Q: The target is 4-hydroxybenzoyl-CoA thioesterase from Mycobacterium.

Target sequence: MHYEYAVSPDWLTTTSRPHPLRCALSVYPLVETKEARYGDMDVNGHLNHLALEALHEDARARINEQYVPGTYDPTNRALRLVTSQNVVHFLAEAFWPATIKVGIGIGGVGRSSVVVSSGLFLNDRCLSVCDMTLVLVGDMGPLAFPDYNRELMRKLLLRLR

Starting minibinder: IHYPGYELLSVKEEINKDGWRVTTYRYKNKKGQRLIIIIDIDPEGKKPYYAVIVILNPEYLPN

The two are predicted to dock like this:
Amino acid sequence: MHYEYAVSPDWLTTTSRPHPLRCALSVYPLVETKEARYGDMDVNGHLNHLALEALHEDARARINEQYVPGTYDPTNRALRLVTSQNVVHFLAEAFWPATIKVGIGIGGVGRSSVVVSSGLFLNDRCLSVCDMTLVLVGDMGPLAFPDYNRELMRKLLLRLR
Amino acid sequence: IHYPGYELLSVKEEINKDGWRVTTYRYKNKKGQRLIIIIDIDPEGKKPYYAVIVILNPEYLPN
């Protein structure tokens, strides 16, 4: 995939272990705090992977509203974001009770695509990282992001260095 | 492991340079979506706690 604005390709998730910098909360421009629920534990007493994926999904929905406002407005469906690819890494286990910090930002911006990048943290331990590639589509298939939306995404990029 | 609607295409086991046992499961469903699950077992023989789940939707490829 070709990106106009991206972090280093080494920071995007693959099937290989994530780059260590993806596992640092400080690289994410937006951070939320969430409390794990007792009911999210599996039979072994660990927070289950479905609960962790839900945290990624919720943060993703919130950031999507910042760069493409109105994506969750059911009365205006002219433009929509559809999933092209989702890569989730589960790196460490956590037990209830847990106060989880959710870091989220943009990992890359293509012509009609965007990579939304998130990480889950308990204290300073990275539990999980995720890259979801979304494609902007209309009635005739993929559409290029307008320049206004691309500028909003640029402000939300993972912090490079 | 059985995932509803996904047909198993391959299983590959390998030992990486650090001695970890890495198992990669690849699946496809009738829509052509791909599911890849990778499980690493650490060198100390503990239960696996590292996994990667990839879902690919070839209908909407980025450009």

A: Every structure and binding outcome discussed here is a computational prediction, not a measurement.

Q: What happens if the binder takes Asp40 to Leu together with Val54 to Gly?

A: The pair is predicted to be damaging, so the starting design remains the incumbent. Asp40 forms a salt bridge with target Arg17, and Val54 rests against target Val87. The variant cannot be placed reliably on the target. Losing the charge pair could explain that, as could a flexible glycine loosening the binder's fourth strand, but the two effects cannot be separated.

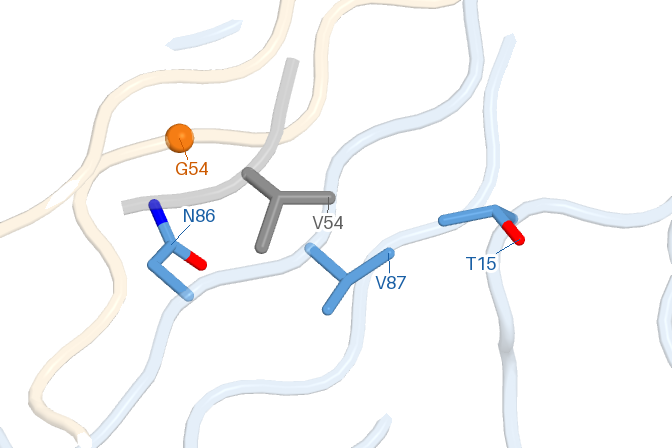
Val54 to Gly, overlaid on the earlier design's pose, with the old side chain gray, the new residue orange, and target Thr15, Asn86 and Val87 blue. In every panel, a dashed line is a polar contact in that particular model; the description keeps to bonds found in a majority of the models.

Q: What about Asn63 to Gln, at the binder's tail?

A: This swap is predicted to be tolerated, with no real gain, and is not kept. The asparagine only grazes target His2 and Arg111, and the longer amide only grazes target Met1, so little seems to be at stake.

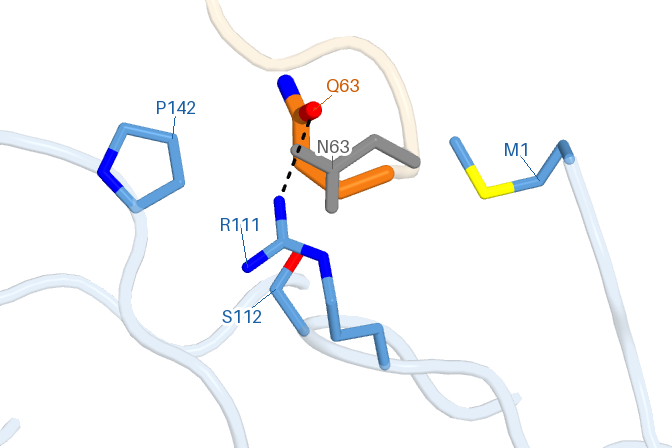
Asn63 to Gln, with target Met1, Arg111, Ser112 and Pro142.

Q: And Ala51 to Asn, in the binder's fourth strand?

A: The prediction is neutral, and Ala51 stays. Its backbone hydrogen-bonds to that of target Phe90, whereas the asparagine merely brushes target Val88 and His89. The contacts do not explain why losing that bond costs so little.

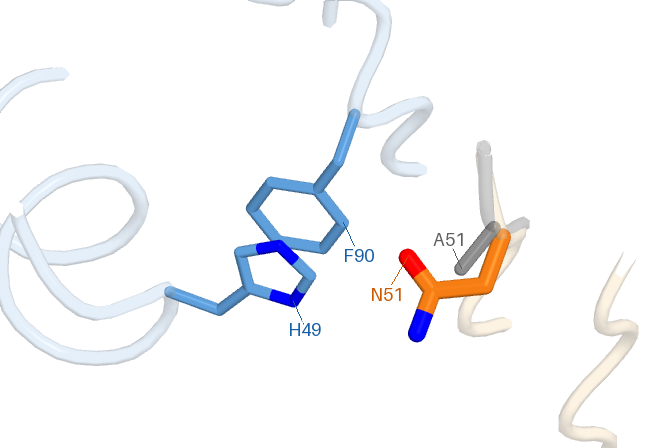
Ala51 to Asn, with target His49 and Phe90.

Q: How does Pro48 to Val fare, earlier in that strand?

A: It is predicted to be advantageous, and the variant becomes the incumbent. Pro48 has no lasting contact with the target, and valine only skims target Phe90. Elsewhere, binder Tyr50 gains contact with target His49 and binder Ile55 with target Gln85, while the backbone of binder Tyr60 loses a hydrogen bond to target Ser84. The benefit may be indirect: proline lacks a backbone NH and fits strands poorly, whereas valine favors them.

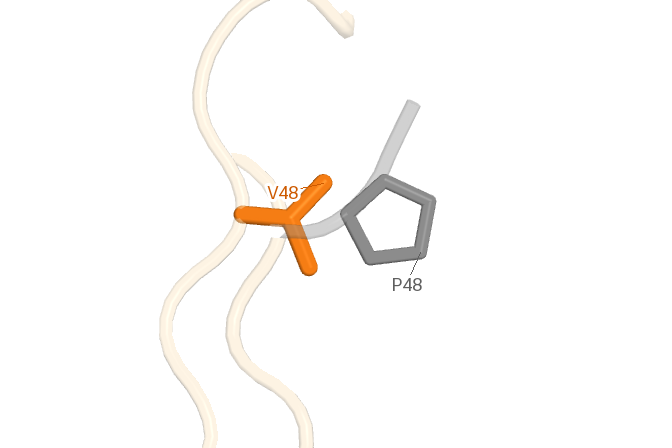
Pro48 to Val, with no target residue near enough to be drawn.

Q: What does Val54 to Gln do in the binder?

A: This too is predicted to be advantageous, and Gln54 joins Val48 in the incumbent. With Val48 present, either residue at 54 makes a backbone hydrogen bond with target Asn86. The swap also costs binder Ile55 its contact with target Gln85, so the contacts offer no clear reason for the gain.

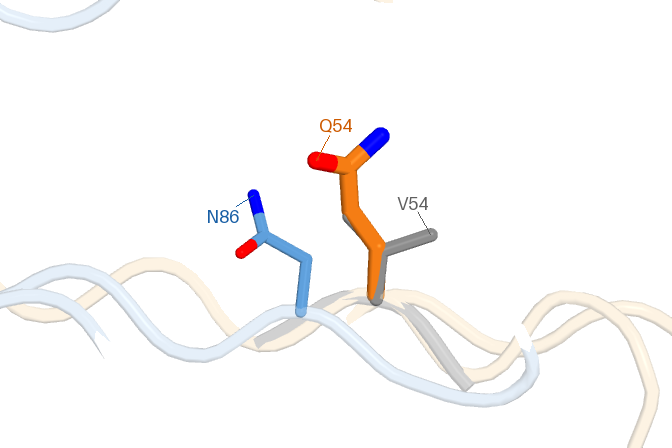
Val54 to Gln, beside target Asn86.

Q: Suppose the binder takes Trp20 to Arg along with Gln54 to Val?

A: That combination is predicted to be damaging, and neither swap is kept. Trp20, in the second strand, lies against target Arg17, and an arginine there brings two positive charges together. Position 54 keeps its backbone bond to target Asn86, and binder Asn63 gains one to target Met1. Repulsion is a plausible cause, but the variant also undoes the favorable Gln54 swap, so Arg20 cannot take all the blame.

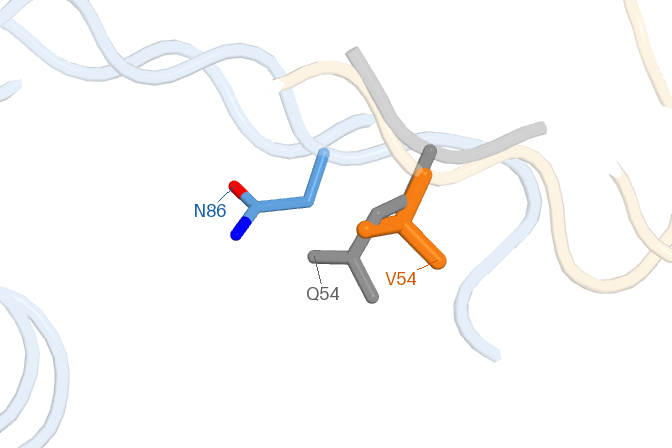
Gln54 to Val, beside target Asn86.

Q: How about Tyr50 to Glu with Ala51 to Thr, neighbors in the binder's fourth strand?

A: Together they are predicted to be tolerated, leaving the incumbent in place. Glutamate keeps the tyrosine's contacts with target His49 and Phe90, including the backbone bond to Phe90. Threonine sits against target His89 as alanine does and adds a hydrogen bond to it, without a net benefit for the pair.

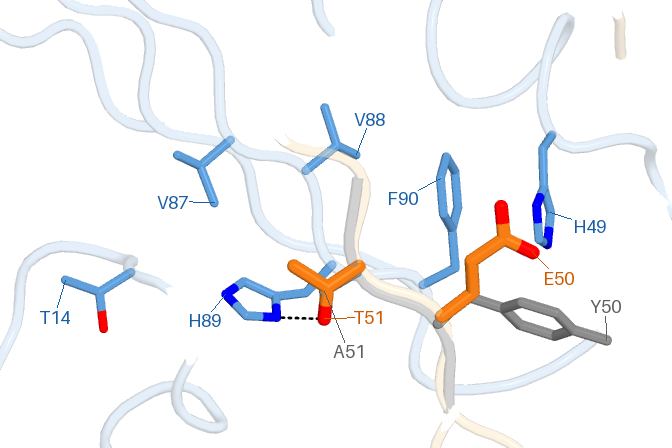
Tyr50 to Glu and Ala51 to Thr, with target residues including His49, His89 and Phe90.

Q: What comes of Val52 to Arg plus Tyr60 to Asp in the binder?

A: The predicted effect is severely damaging, and the incumbent stands. Val52 pairs its backbone with target Val88, while Tyr60, in the loop after the fourth strand, covers target Val82, Val135, Val137 and Pro142. No dependable bound arrangement emerges for the variant. Aspartate is probably a poor match for that nonpolar patch, and a long, charged arginine may disturb the strand pairing, though neither swap is seen alone.

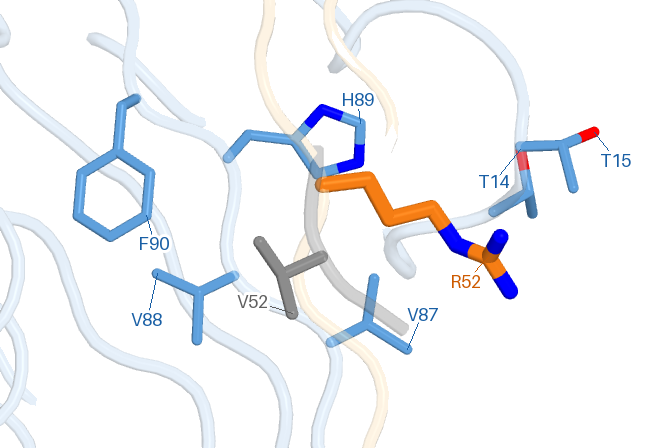
Val52 to Arg, with target Thr14, Thr15 and Val87 through Phe90.

Q: And the binder swaps Asn16 to Asp and Ala51 to Thr?

A: This variant is predicted to be advantageous, and both swaps pass into the incumbent. Asn16, in the first strand, has no consistent partner, but aspartate forms a salt bridge with target Arg17. Binder Asp18 also gains a salt bridge to that arginine and binder Asp40 settles against it, while binder Ile38 loses contact with target Thr15. Thr51 again adds a hydrogen bond to target His89. Its earlier neutral showing alongside Glu50 hints that the new charge matters, but the credit belongs to the pair.

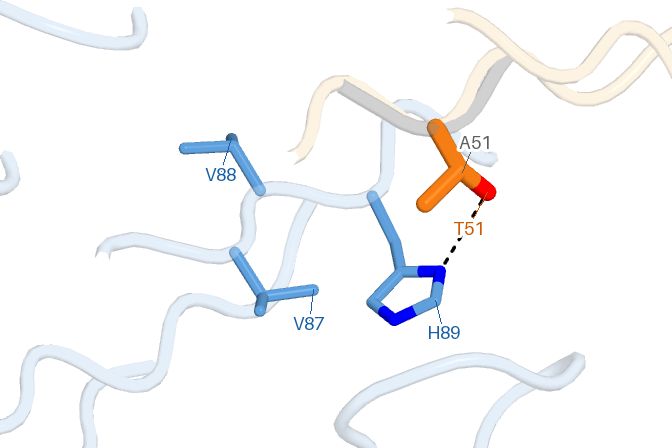
Ala51 to Thr, with target Val87, Val88 and His89.

Q: What is the effect of Leu61 to Met, in the binder's end loop?

A: Methionine is predicted to be tolerated but is not adopted. Leucine touches target Ser84, and the more flexible methionine reaches Gln85 too, while binder Ile1 picks up target His49. The wider contact brings no evident reward.

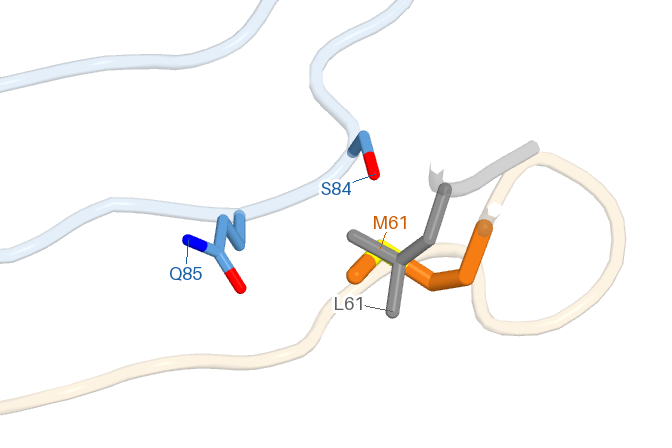
Leu61 to Met, with target Ser84 and Gln85.

Q: What if the binder carries His2 to Glu and Ile55 to Leu?

A: The predicted outcome is essentially unchanged, as is the incumbent. Position 2, in a loop, has no stable target contact with either residue. At 55, in the fourth strand, isoleucine lightly touches target Ser84 and Gln85, and leucine leans more fully on Gln85, apparently too small a difference to matter.

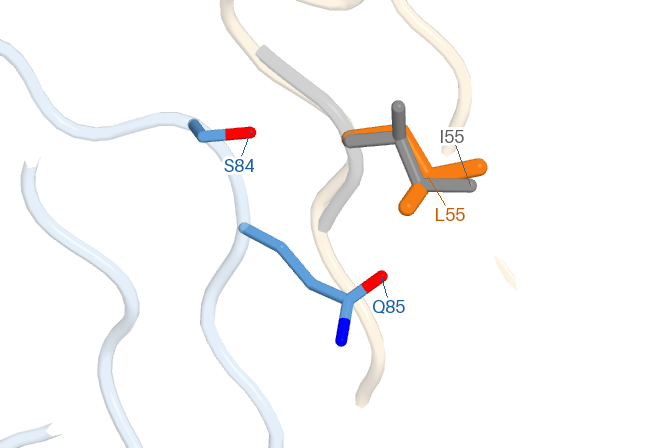
Ile55 to Leu, with target Ser84 and Gln85.

Q: How does the binder's end loop respond to Asn57 to Leu?

A: The swap is predicted to be tolerated, though Asn57 stays. Asparagine contacts target Val82 and hydrogen-bonds to the backbones of target Thr83 and Ser84. Leucine keeps the Ser84 backbone bond and rests on that residue, while binder Tyr60 loses touch with target Val82 and Val137. The surviving backbone bond may be enough to hold the loop.

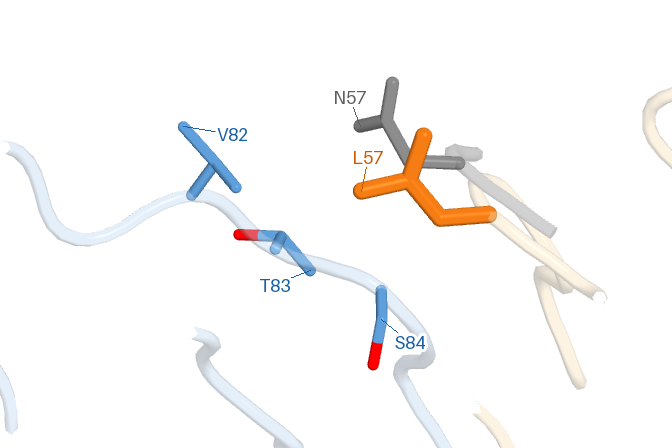
Asn57 to Leu, with target Val82, Thr83 and Ser84.

Q: And next door, Leu56 to Tyr?

A: No appreciable change is predicted, so leucine is retained. Both residues lie against target Thr83 and share a backbone bond with target Ser84. The larger ring adds contact with Ser84, and binder Ile38 and Ile55 meet target Thr15 and Gln85, respectively. There seems to be room for bulk here, but no need for it.

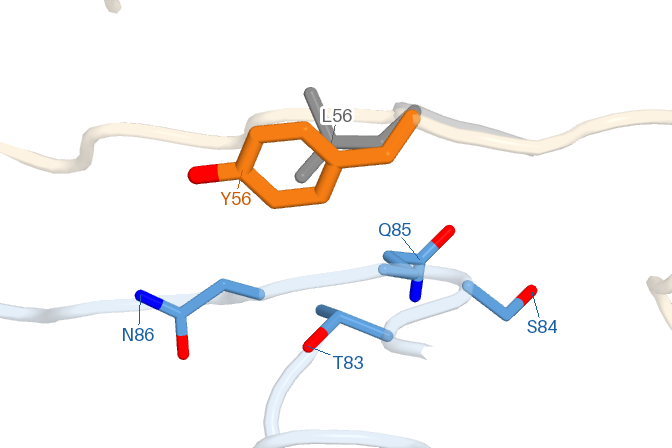
Leu56 to Tyr, with target Thr83 through Asn86.

Q: What about Asp40 to Glu, in the binder's third strand?

A: Glutamate is predicted to be tolerated, without displacing the incumbent. Either acid lies against target Arg17 and forms a salt bridge with it, and binder Ile38 regains target Thr15 in the variant. The charge probably matters more than the side chain's length.

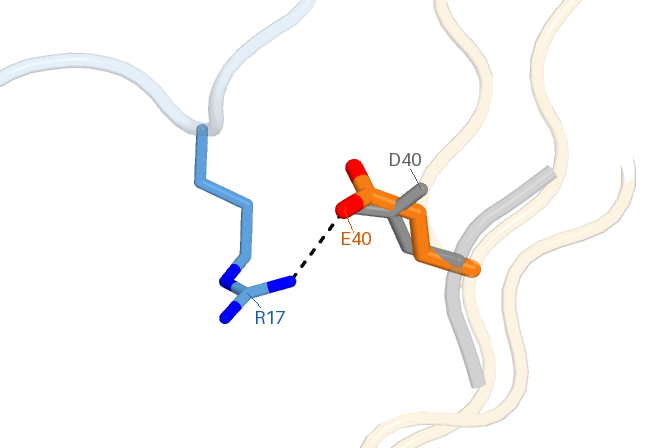
Asp40 to Glu, beside target Arg17.

Q: Where does Tyr50 to Val leave the binder?

A: About level, by the prediction, and Tyr50 remains. Valine preserves the contacts with target His49 and Phe90 and the backbone bond to Phe90, which suggests that the aromatic ring is dispensable.

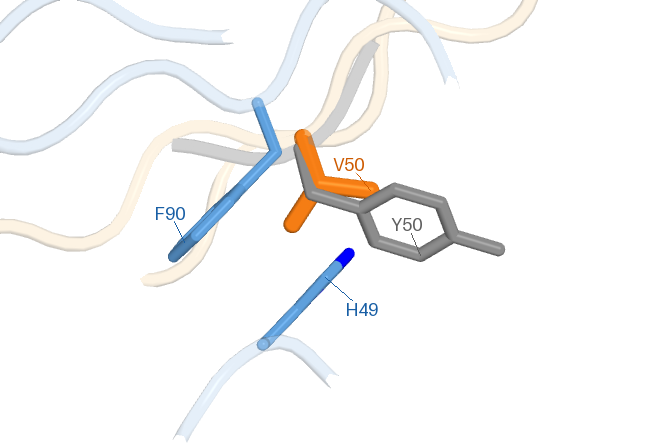
Tyr50 to Val, with target His49 and Phe90.

Q: How does the binder take Gln54 to Glu?

A: It is predicted to tolerate the swap, which is not carried forward. The backbone bond to target Asn86 persists, although the new negative charge sits near target Glu53. Any repulsion appears too mild to shift the outcome.

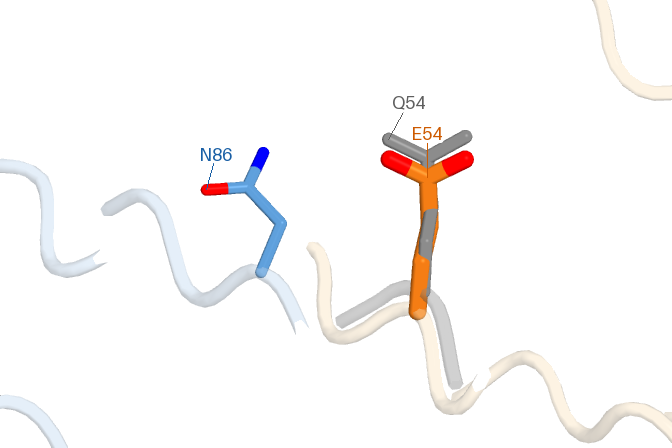
Gln54 to Glu, beside target Asn86.

Q: What follows from Asp18 to Glu with Tyr50 to Arg in the binder?

A: A neutral result is predicted, and the incumbent holds. From its loop, residue 18 forms a salt bridge with target Arg17 whichever acid is present. Arg50 gives up the contact with target His49 but still rests on target Phe90 and bonds to its backbone.

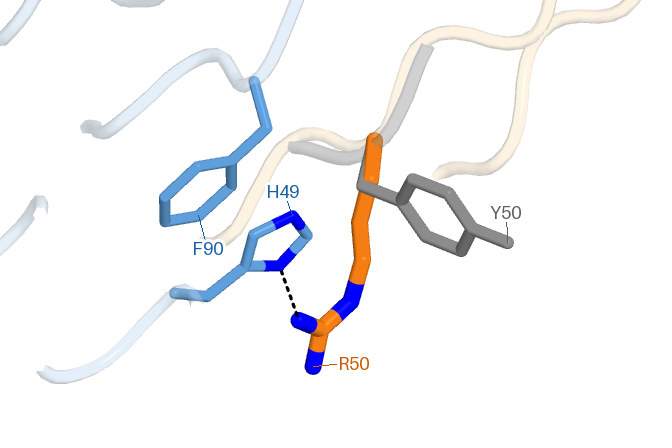
Tyr50 to Arg, with target His49 and Phe90.

Q: And binder Tyr50 to Leu on its own?

A: Leucine is predicted to be tolerated, and is likewise set aside. It keeps both interactions with target Phe90 and loses target His49, implying that the histidine contact contributes little.

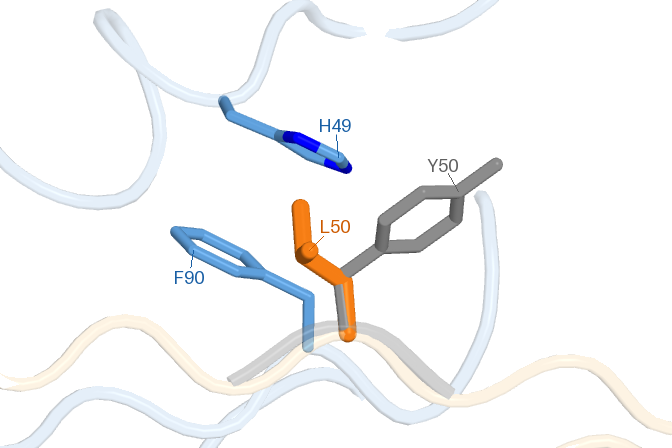
Tyr50 to Leu, with target His49 and Phe90.

Q: What about pairing Asp18 to Glu with Tyr50 to Ile in the binder?

A: These swaps are predicted to be tolerated, with no gain to justify keeping them. Glu18 maintains the salt bridge to target Arg17. Isoleucine lets go of target His49 while holding the contact and backbone bond with target Phe90, consistent with a position that works mainly through its backbone.

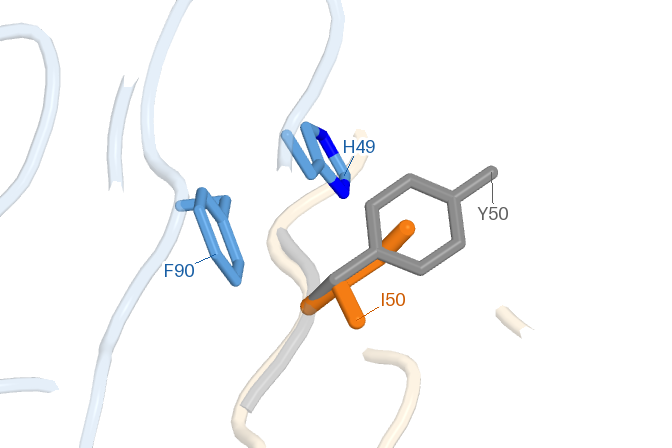
Tyr50 to Ile, with target His49 and Phe90.

Q: Which design comes out best overall?

A: The incumbent carrying Asn16 to Asp, Pro48 to Val, Ala51 to Thr and Val54 to Gln. It is predicted to be far better than the start, and its interface is modelled with confidence.

Its sequence: IHYPGYELLSVKEEIDKDGWRVTTYRYKNKKGQRLIIIIDIDPEGKKVYYTVIQILNPEYLPN

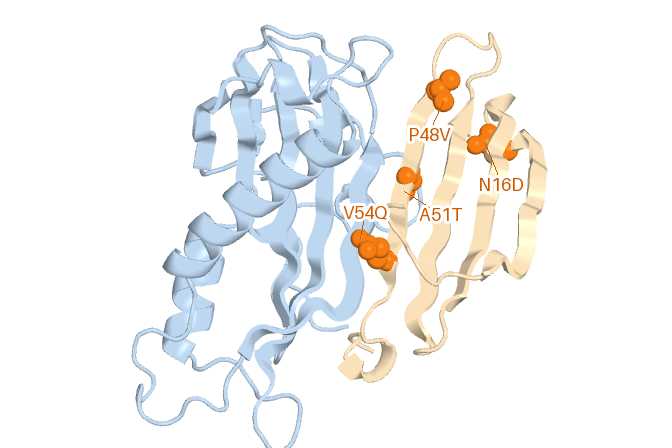
The whole final complex, with the target pale blue, the binder pale orange and the side chains that differ from the start as orange spheres.

Q: What does this target want from a binder?

A: The predictions favor a strand and adjoining loop that pair with the target's backbone, joining binder Tyr50, Val52, Gln54 and Leu56 to target Phe90, Val88, Asn86 and Ser84, respectively. Along this stretch of the binder, they prefer valine to proline at 48 and glutamine to valine at 54, where glutamate also serves. Position 50 accepts aromatic, aliphatic and charged side chains, and the alternatives at 55, 56, 57, 61 and 63 make little difference.

Around target Arg17, the favored design places acids at binder positions 16, 18 and 40, with either length accepted at 18 and 40, plus the rings of Trp20 and Tyr49. It also offers target His89 a small hydrogen-bonding partner in Thr51, and lays Tyr60 over the target's nonpolar patch of Val82, Val135, Val137 and Pro142.

The warnings are less certain, because each comes from paired swaps. The predictions disfavor removing the binder's acid at 40 while putting glycine at 54, setting arginine at 20 while returning 54 to valine, and above all replacing Val52 and Tyr60 with arginine and aspartate.